The surface this antibody covered was a patch of beta strands and adjoining loops on a WGR domain-containing protein from Rickettsia. Nothing was measured in a lab: every structure and every effect was a computed prediction.

The target read: MAYYWTKDHKYYRLTTQDNLFGTTDLICSWGTLYSNQGNYKVIHCNSQYEIDTHIKRITKIRKARGYILIHTNKA

The starting Fv read: VH: QVQLVQSGAEVKKPGASVKVSCKAFGYTFTSNNIHWVRQAPGQGLEWVGWINPNNGKTRYAQKFQGRVTMTRDTSISTAYMELSRLRSDDTAVYYCAREYYTPDDKLKSYWGQGTMVTVSS VL: DIQMTQSPSSVSASVGDRVTIACQASQSILDQLNWYQQRPGKAPQLLIYKASTLESGVPSRFSGSGSGTDFTLTINSLQPEDFATYYCQQVFTPPGTFGGGTKLEIK

This is the structural model for those sequences.
């Protein structure tokens, strides 16, 4: 699962990954398109409900900040 | 009180198999994965794999793929690790562990007391 | 598999000293690193998770830092109970590889 937003030269990427605990991590990363430096956050989710709740929250924030969803690859 | 209690020490010959048990107390057994980690005498820690006690799904480190089998019996809240075709470098203490994140994003970690498995001719 | 290189393999120090232990991952694991303390004959105990978050009940003299590939455990003002072996583990993706350990001995 992947989401990719941009605003001007900035990006925000959200992907999912299985972790060592048998649950799902949301990997959020962001930065500028011409830099190899960026920031990240890992969100540990114990259920699909938590995953969906965080995706809704992040989508709302990205939209409010003027980001445009470029690509999504929902499972 | 959360506790993991493991079966007693085992002495085996090369080529045999061993099955170590890990009984869970004080929590809902099926709620979190059980990890297996081993430690050869005087050596570091080595991750072997995990089992999801709810559905029996497993994941093994590549080194053990084909020789290790992890199972569970939910009726007695017990996880098992079986290692086959034993060789002398399988001599180690084998630990079970339960690690999970709480809803408020804190990691909890509980370990069994360890089971010594000795493989010698 | 992600390799974890831990250094030094052993260190001698006195009560009251400051000790640092390093752990390096072969590729980025973000902040998904645990530190464990193991006393002789005992199971490992979690000290730090997410590279820098102390487990409940862990004294504040312990701290962790780093992200990506380079991580450090620091013990300020060593106490007698701190002489043990310390392990890092990446918990980013299976297999959950451990560092080789650092034995902290009394000088």
């Amino acid at each position: 699962m992947a989401y990719y937003w941009t605003k001007d030269h900035k990006y925000y990427r959200l992907t999912t990954q299985d972790n060592l605990f048998g649950t799902t991590d949301l990997i959020c990363s962001w930065g500028t398109l011409y830099s190899n430096q960026g920031n990240y956050k890992v969100i540990h989710c114990n259920s699909q409900y938590e995953i969906d709740t965080h995706i809704k929250r992040i989508t709302k924030i990205r939209k409010a900040r003027g980001y445009i969803l470029i690509h999504t690859n929902k499972a | 009180q959360v506790q993991l209690v493991q079966s007693g020490a085992e002495v085996k010959k090369p080529g045999a198999s061993v099955k170590v048990s890990c009984k869970a107390f004080g929590y809902t057994f099926t709620s979190n994965n059980i990890h297996w980690v081993r430690q050869a005498p005087g050596q570091g820690l080595e991750w072997v794999g995990w089992i999801n006690p709810n559905n029996g799904k497993t994941r093994y480190a590549q080194k053990f793929q084909g020789r290790v089998t992890m199972t569970r019996d939910t009726s007695i809240s017990t996880a098992y690790m079986e290692l086959s075709r034993l060789r002398s470098d399988d001599t180690a203490v084998y630990y079970c562990a339960r690690e999970y994140y709480t809803p408020d994003d804190k990691l909890k970690s509980y370990w069994g007391q360890g089971t010594m498995v000795t493989v010698s001719s | 598999d992600i390799q974890m290189t831990q250094s030094p393999s052993s260190v001698s120090a006195s009560v009251g000293d400051r000790v640092t232990i390093a752990c390096q991952a072969s590729q980025s694991i973000l902040d998904q690193l645990n530190w464990y303390q193991q006393r002789p004959g005992k199971a490992p105990q979690l000290l730090i998770y997410k590279a820098s978050t102390l487990e409940s009940g862990v004294p504040s003299r312990f701290s962790g830092s780093g992200s990506g590939t380079d991580f450090t455990l620091t013990i300020n003002s060593l106490q007698p109970e701190d002489f043990a072996t310390y392990y890092c583990q990446q918990v980013f993706t299976p297999p959950g590889t451990f560092g080789g350990g650092t034995k902290l001995e009394i000088k």

Antibody residues carry H: or L: for the heavy or light chain, numbered sequentially along each, and target residues have no prefix. Each design was made from the best so far, the template.

In silico, H:H35V + H:E99A + L:D31N raised affinity, and this design became the template. H:V35 gave up the histidine's hydrogen bond to the L20 backbone, while H:A99 still lay against F21 and L:N31 kept its hold on Y40. Removing two charges beside aromatic rings may have helped, though no mutation was tested alone.

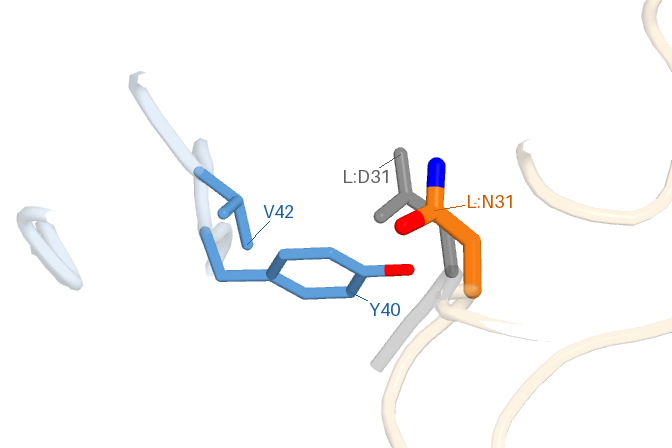
L:D31N is shown with the old side chain gray, the new one orange, and target residues Y40 and V42 blue. In every panel, a dashed line is a polar contact in that particular model; only those that persist from model to model count as bonds in the text.

The H:R59H + L:P95L + L:G96I variant was compared with the template, and its predicted binding was far worse. No reliable complex emerged. H:R59 had formed a salt bridge with D18, which histidine would struggle to keep, and the larger light-chain residues may have crowded L20.

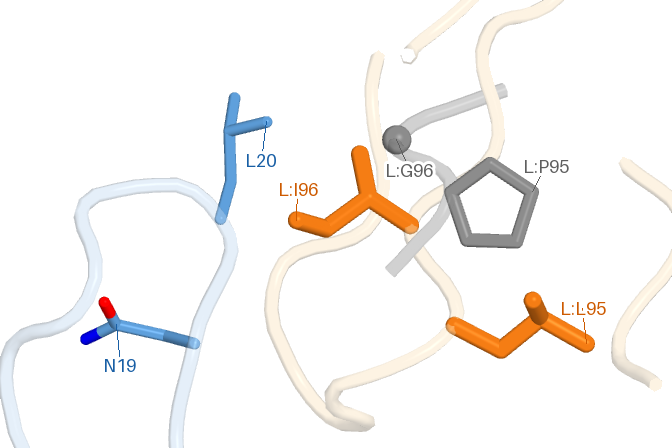
L:G96I and L:P95L are shown with N19 and L20.

With H:Y101R + L:L30F + L:G96R, modelled binding dropped sharply. H:Y101 had rested on F21 and H44 and hydrogen-bonded to H44 and N46, while L:L30 had touched Y40. The variant could not be placed with confidence; perhaps two arginines suited the greasy L20 and F21 loop poorly.

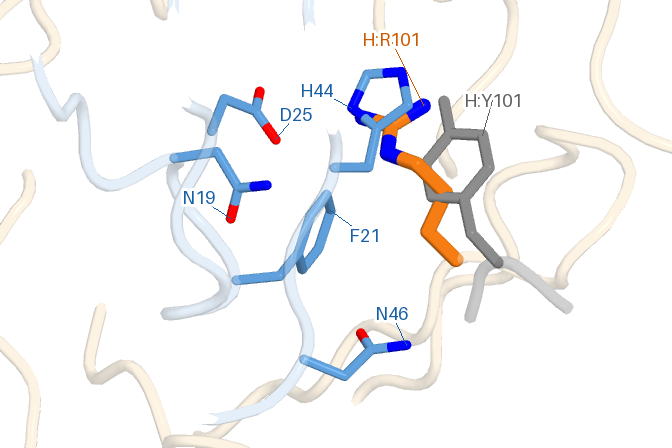
H:Y101R is shown with F21, H44 and N46.

By computation, H:Y101H + L:N34W + L:T93W greatly lowered affinity. The binding geometry became uncertain. Histidine offered F21 a smaller, more polar ring, and bulky tryptophans replaced residues that had made little or no target contact.

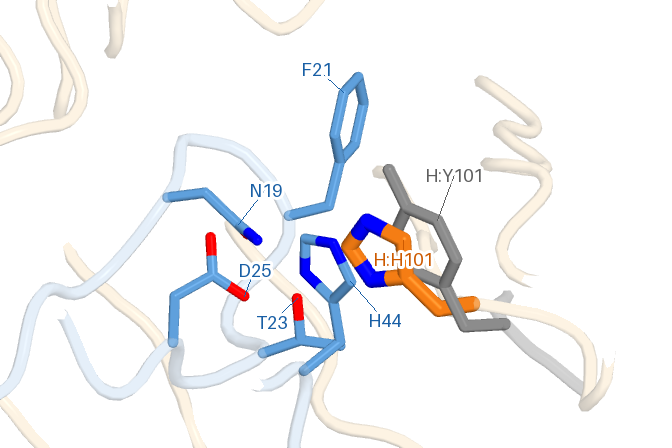
H:Y101H is shown with F21, D25 and H44.

Set against the template, H:A99S + H:Y101F + L:L30N was predicted to bind far worse. Again there was no trustworthy structure to read. Phenylalanine kept the ring but lacked the hydroxyl, and polar groups replaced nonpolar ones that had touched F21 and Y40.

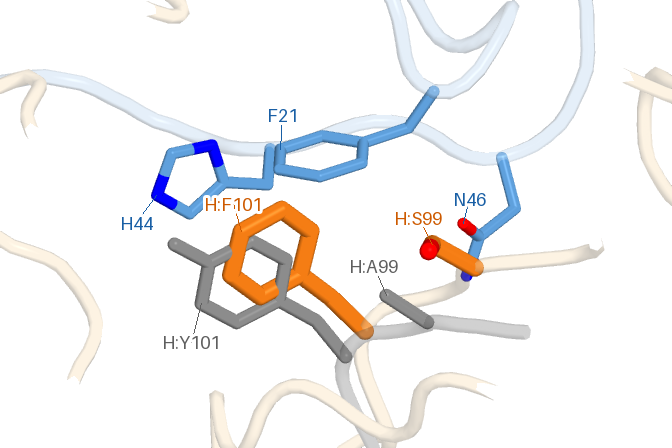
H:Y101F and H:A99S are shown with F21, H44 and N46.

What happened with H:Y101G + L:P94I + L:G96S was that predicted binding fell steeply. Glycine removed the ring spanning F21 and H44, and isoleucine replaced a proline nestled against N19 and L20. With no dependable pose, lost packing was only a plausible explanation.

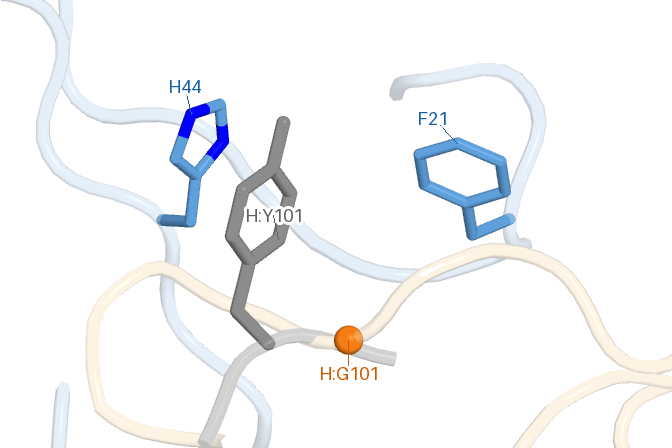
H:Y101G is overlaid on the template's pose, with F21 and H44.

In silico, H:V35H + H:L107M + L:V91T raised affinity greatly, and this design became the template. The restored H:H35 pressed against both L20 and F21, where valine had only grazed L20, and H:M107 kept the leucine's contact with F21. L:T91, similar in shape to valine, retained its packing and added a backbone-to-backbone hydrogen bond with L20.

Elsewhere, H:W50 gained a hydrogen bond to the L20 backbone and L:L30 and L:F92 reached I27, although H:N33 and L:Q32 lost some packing. Together, the mutations seemed to seat the target's loop more snugly.

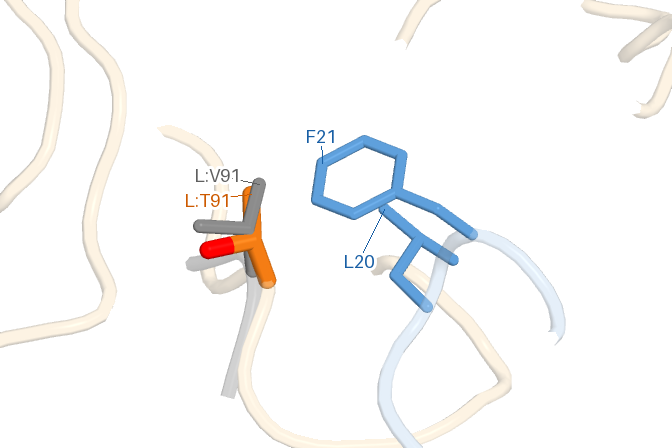
L:V91T is shown with L20 and F21.

The H:N33L + H:Y101N + L:T93K variant was judged a far worse binder in the prediction. H:L33 traded a hydrogen bond to the F21 backbone for packing on F21 and G22, and H:N101 kept H44 but lost F21. L:K93 stayed peripheral, while the backbone bond from L:T91 to L20 disappeared.

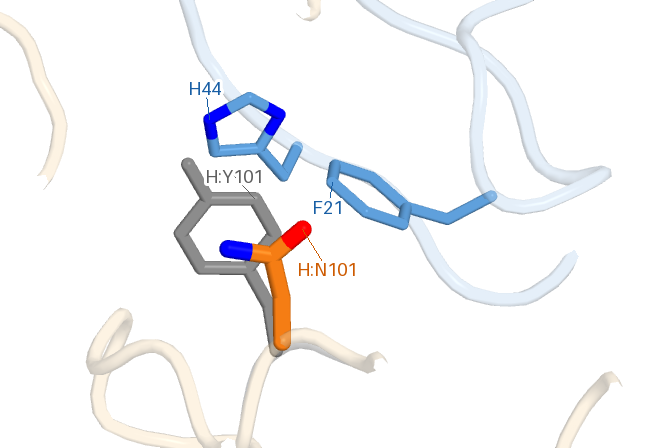
H:Y101N is shown with F21 and H44.

With H:K57R + L:N31D + L:T91V, computed binding went far down. Neither residue at H:57 held the target steadily, and L:D31 kept the same contacts with Y40. L:V91 still touched L20 and F21 but lost the backbone bond, which pointed to a role for threonine without isolating it.

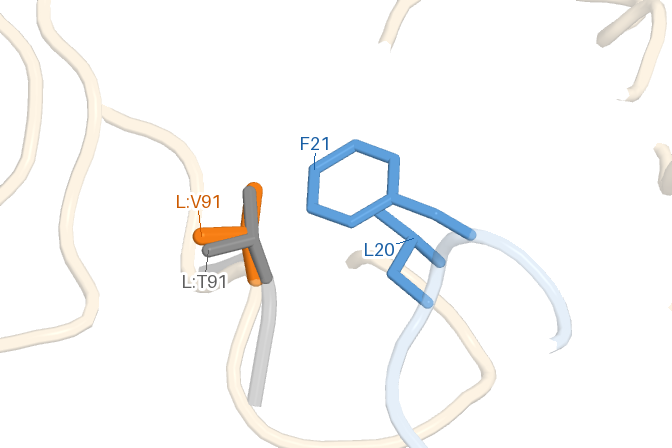
L:T91V is shown with L20 and F21.

By computation, H:N54Y + H:A99Q + L:A51G left affinity about the same, so the template stayed. H:54 and L:51 had no lasting target contact before or after. H:Q99 met F21 as alanine had, suggesting room for a longer neutral side chain.

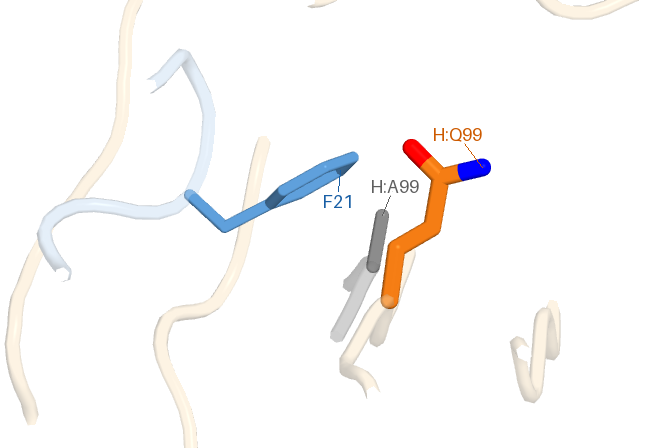
H:A99Q is shown with F21.

Compared with the template, H:D105N + L:Q32N + L:T93S was predicted to bind far worse. H:N105 still brushed H44, the shorter L:N32 lost faint contacts with V42 and H44, and both L:S93 and L:P94 lost touch with N19. These small shifts did not readily explain so large a drop.

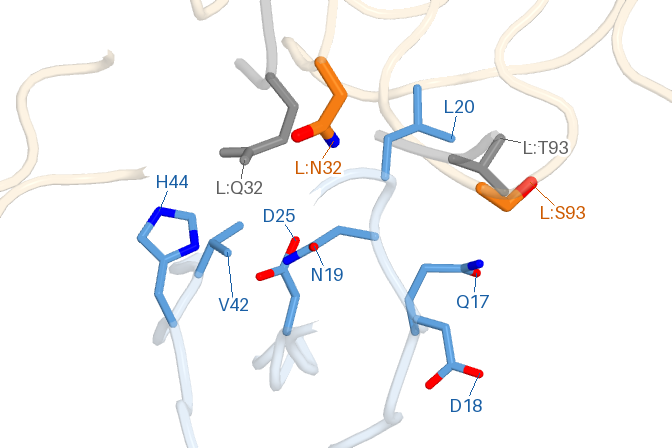
L:T93S and L:Q32N are shown with Q17, N19, D25, V42 and H44.

What happened with L:Q32Y + L:K50R + L:F92P was that modelled binding plunged. No convincing complex formed. The first two positions had only skimmed the target, but L:F92 had leaned on Q17 and I27; proline removed that ring and may have distorted CDR-L3.

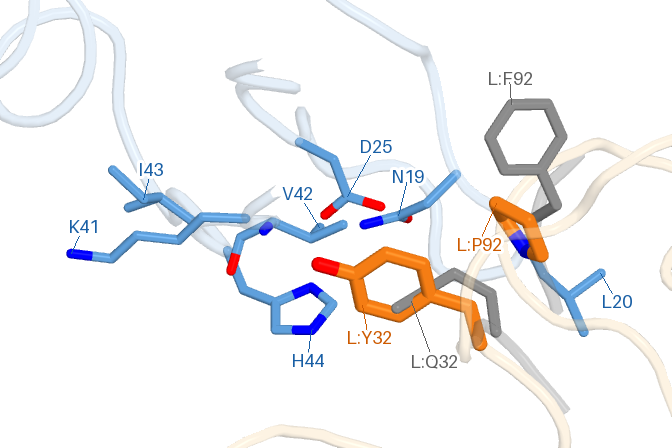
L:F92P and L:Q32Y are overlaid on the template's pose, with L20, D25, V42 and H44.

In silico, H:Y101L + L:F92Y + L:T93V lowered affinity sharply. H:L101 still reached F21 and H44, and L:V93 settled against Q17. L:Y92 gained a backbone hydrogen bond with Q17 but lost I27. That loss may have mattered, or leucine may have been a poor substitute for a flat ring.

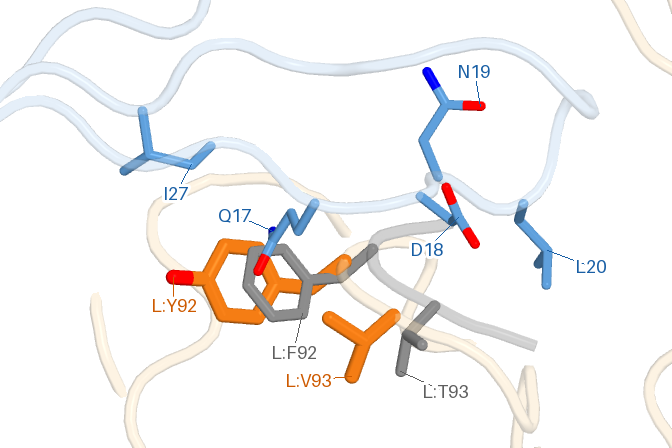
L:F92Y and L:T93V are shown with Q17, L20 and I27.

The H:M107W + L:Q32L + L:F92H variant was weighed against the template, and its computed binding was far worse. Its placement was unresolved. Tryptophan may have been too bulky beside F21, and histidine too polar to replace phenylalanine against I27.

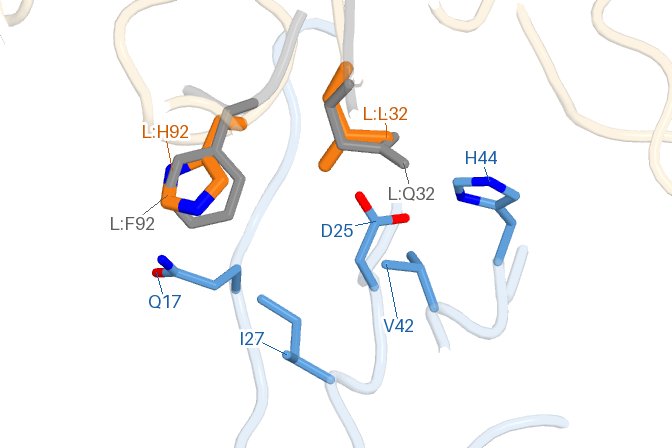
L:F92H and L:Q32L are shown with Q17, D25, I27 and V42.

With L:L30K + L:T91A + L:P95L, predicted binding fell a long way. L:K30 kept Y40 but let go of I27, and L:A91 kept its packing but lost the backbone bond to L20. L:L95 still only grazed L20, and H:W47 no longer rested on it, suggesting a looser fit around the loop.

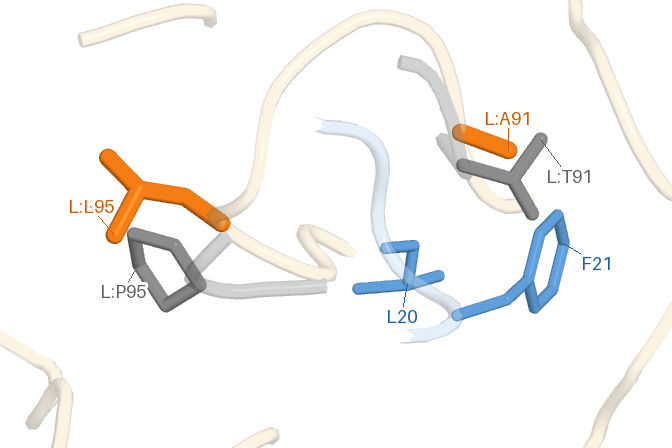
L:T91A and L:P95L are shown with L20 and F21.

By computation, H:H35Y + H:Y101N + L:L30I greatly reduced affinity. H:Y35 lost L20, H:N101 lost F21, and L:I30 shifted from I27 to V42. Hydrogen bonds from L:N31 and L:S67 to Y40, and from L:T91 to L20, also vanished, and new contacts elsewhere apparently could not compensate.

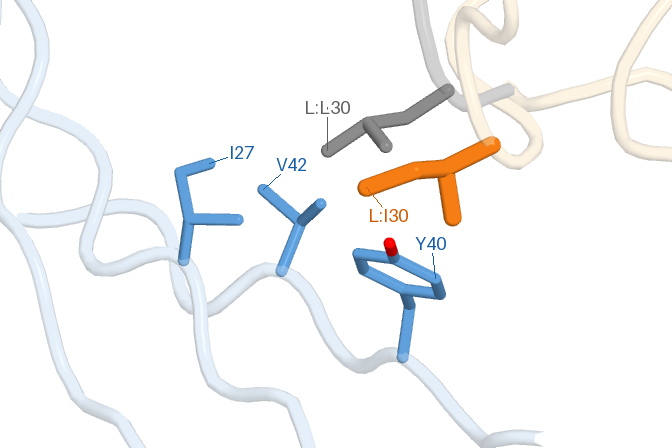
L:L30I is shown with I27, Y40 and V42.

Set against the template, H:D105Y + H:M107V + L:T93A was predicted to bind worse. H:Y105 gained packing on I43 and H44, H:V107 still met F21, and L:A93 remained marginal. L:K50 even added a hydrogen bond to H44, so the contacts did not explain the decline.

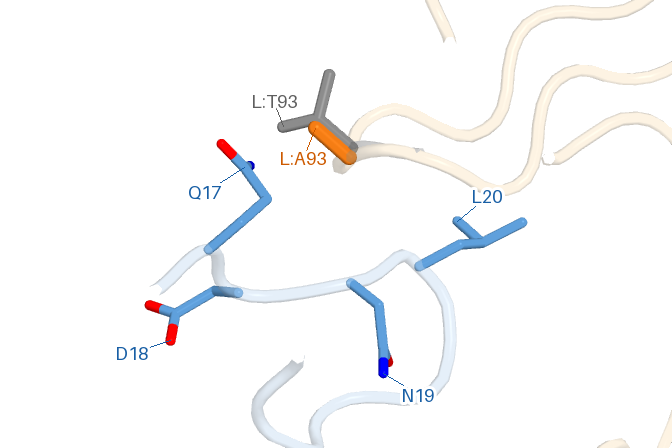
L:T93A is shown with Q17, D18, N19 and L20.

The best design overall was therefore the seventh, predicted to bind far better than the start. With the histidine at H:35 restored, its net mutations were H:E99A + H:L107M + L:D31N + L:V91T.

Its sequence read: VH: QVQLVQSGAEVKKPGASVKVSCKAFGYTFTSNNIHWVRQAPGQGLEWVGWINPNNGKTRYAQKFQGRVTMTRDTSISTAYMELSRLRSDDTAVYYCARAYYTPDDKMKSYWGQGTMVTVSS VL: DIQMTQSPSSVSASVGDRVTIACQASQSILNQLNWYQQRPGKAPQLLIYKASTLESGVPSRFSGSGSGTDFTLTINSLQPEDFATYYCQQTFTPPGTFGGGTKLEIK

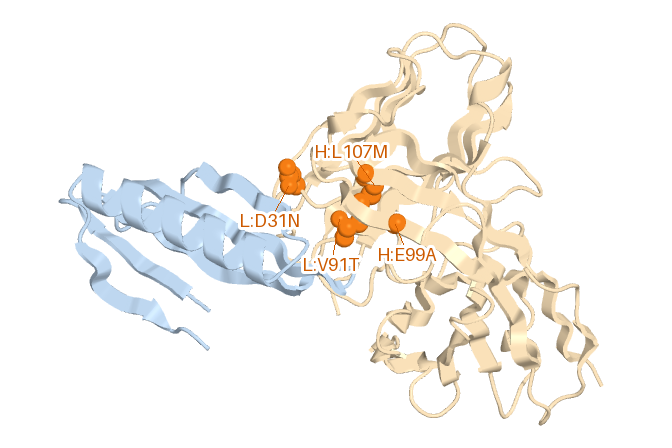
The whole final complex is shown with the target pale blue, the binder pale orange, and side chains that differ from the start as orange spheres.

What the predictions favored was a close, largely nonpolar pocket around L20 and F21, with hydrogen bonds to that loop's backbone. H:H35, H:W47, H:M107 and L:P94 supplied packing, while H:N33, H:W50 and L:T91 supplied the bonds. An uncharged residue, alanine or glutamine, appeared to suit H:99. Along the strands, they favored tyrosine at H:101 linking F21 with H44, hydrophobic L:L30 and L:F92 against I27, and neutral, polar L:N31 and L:S67 at Y40.

They disfavored designs that replaced H:Y101 or L:F92, enlarged L:P95 or L:G96, or lost the backbone bond between L:T91 and L20, although each such change came with other mutations. Extra contacts at the rim did not by themselves improve predicted binding.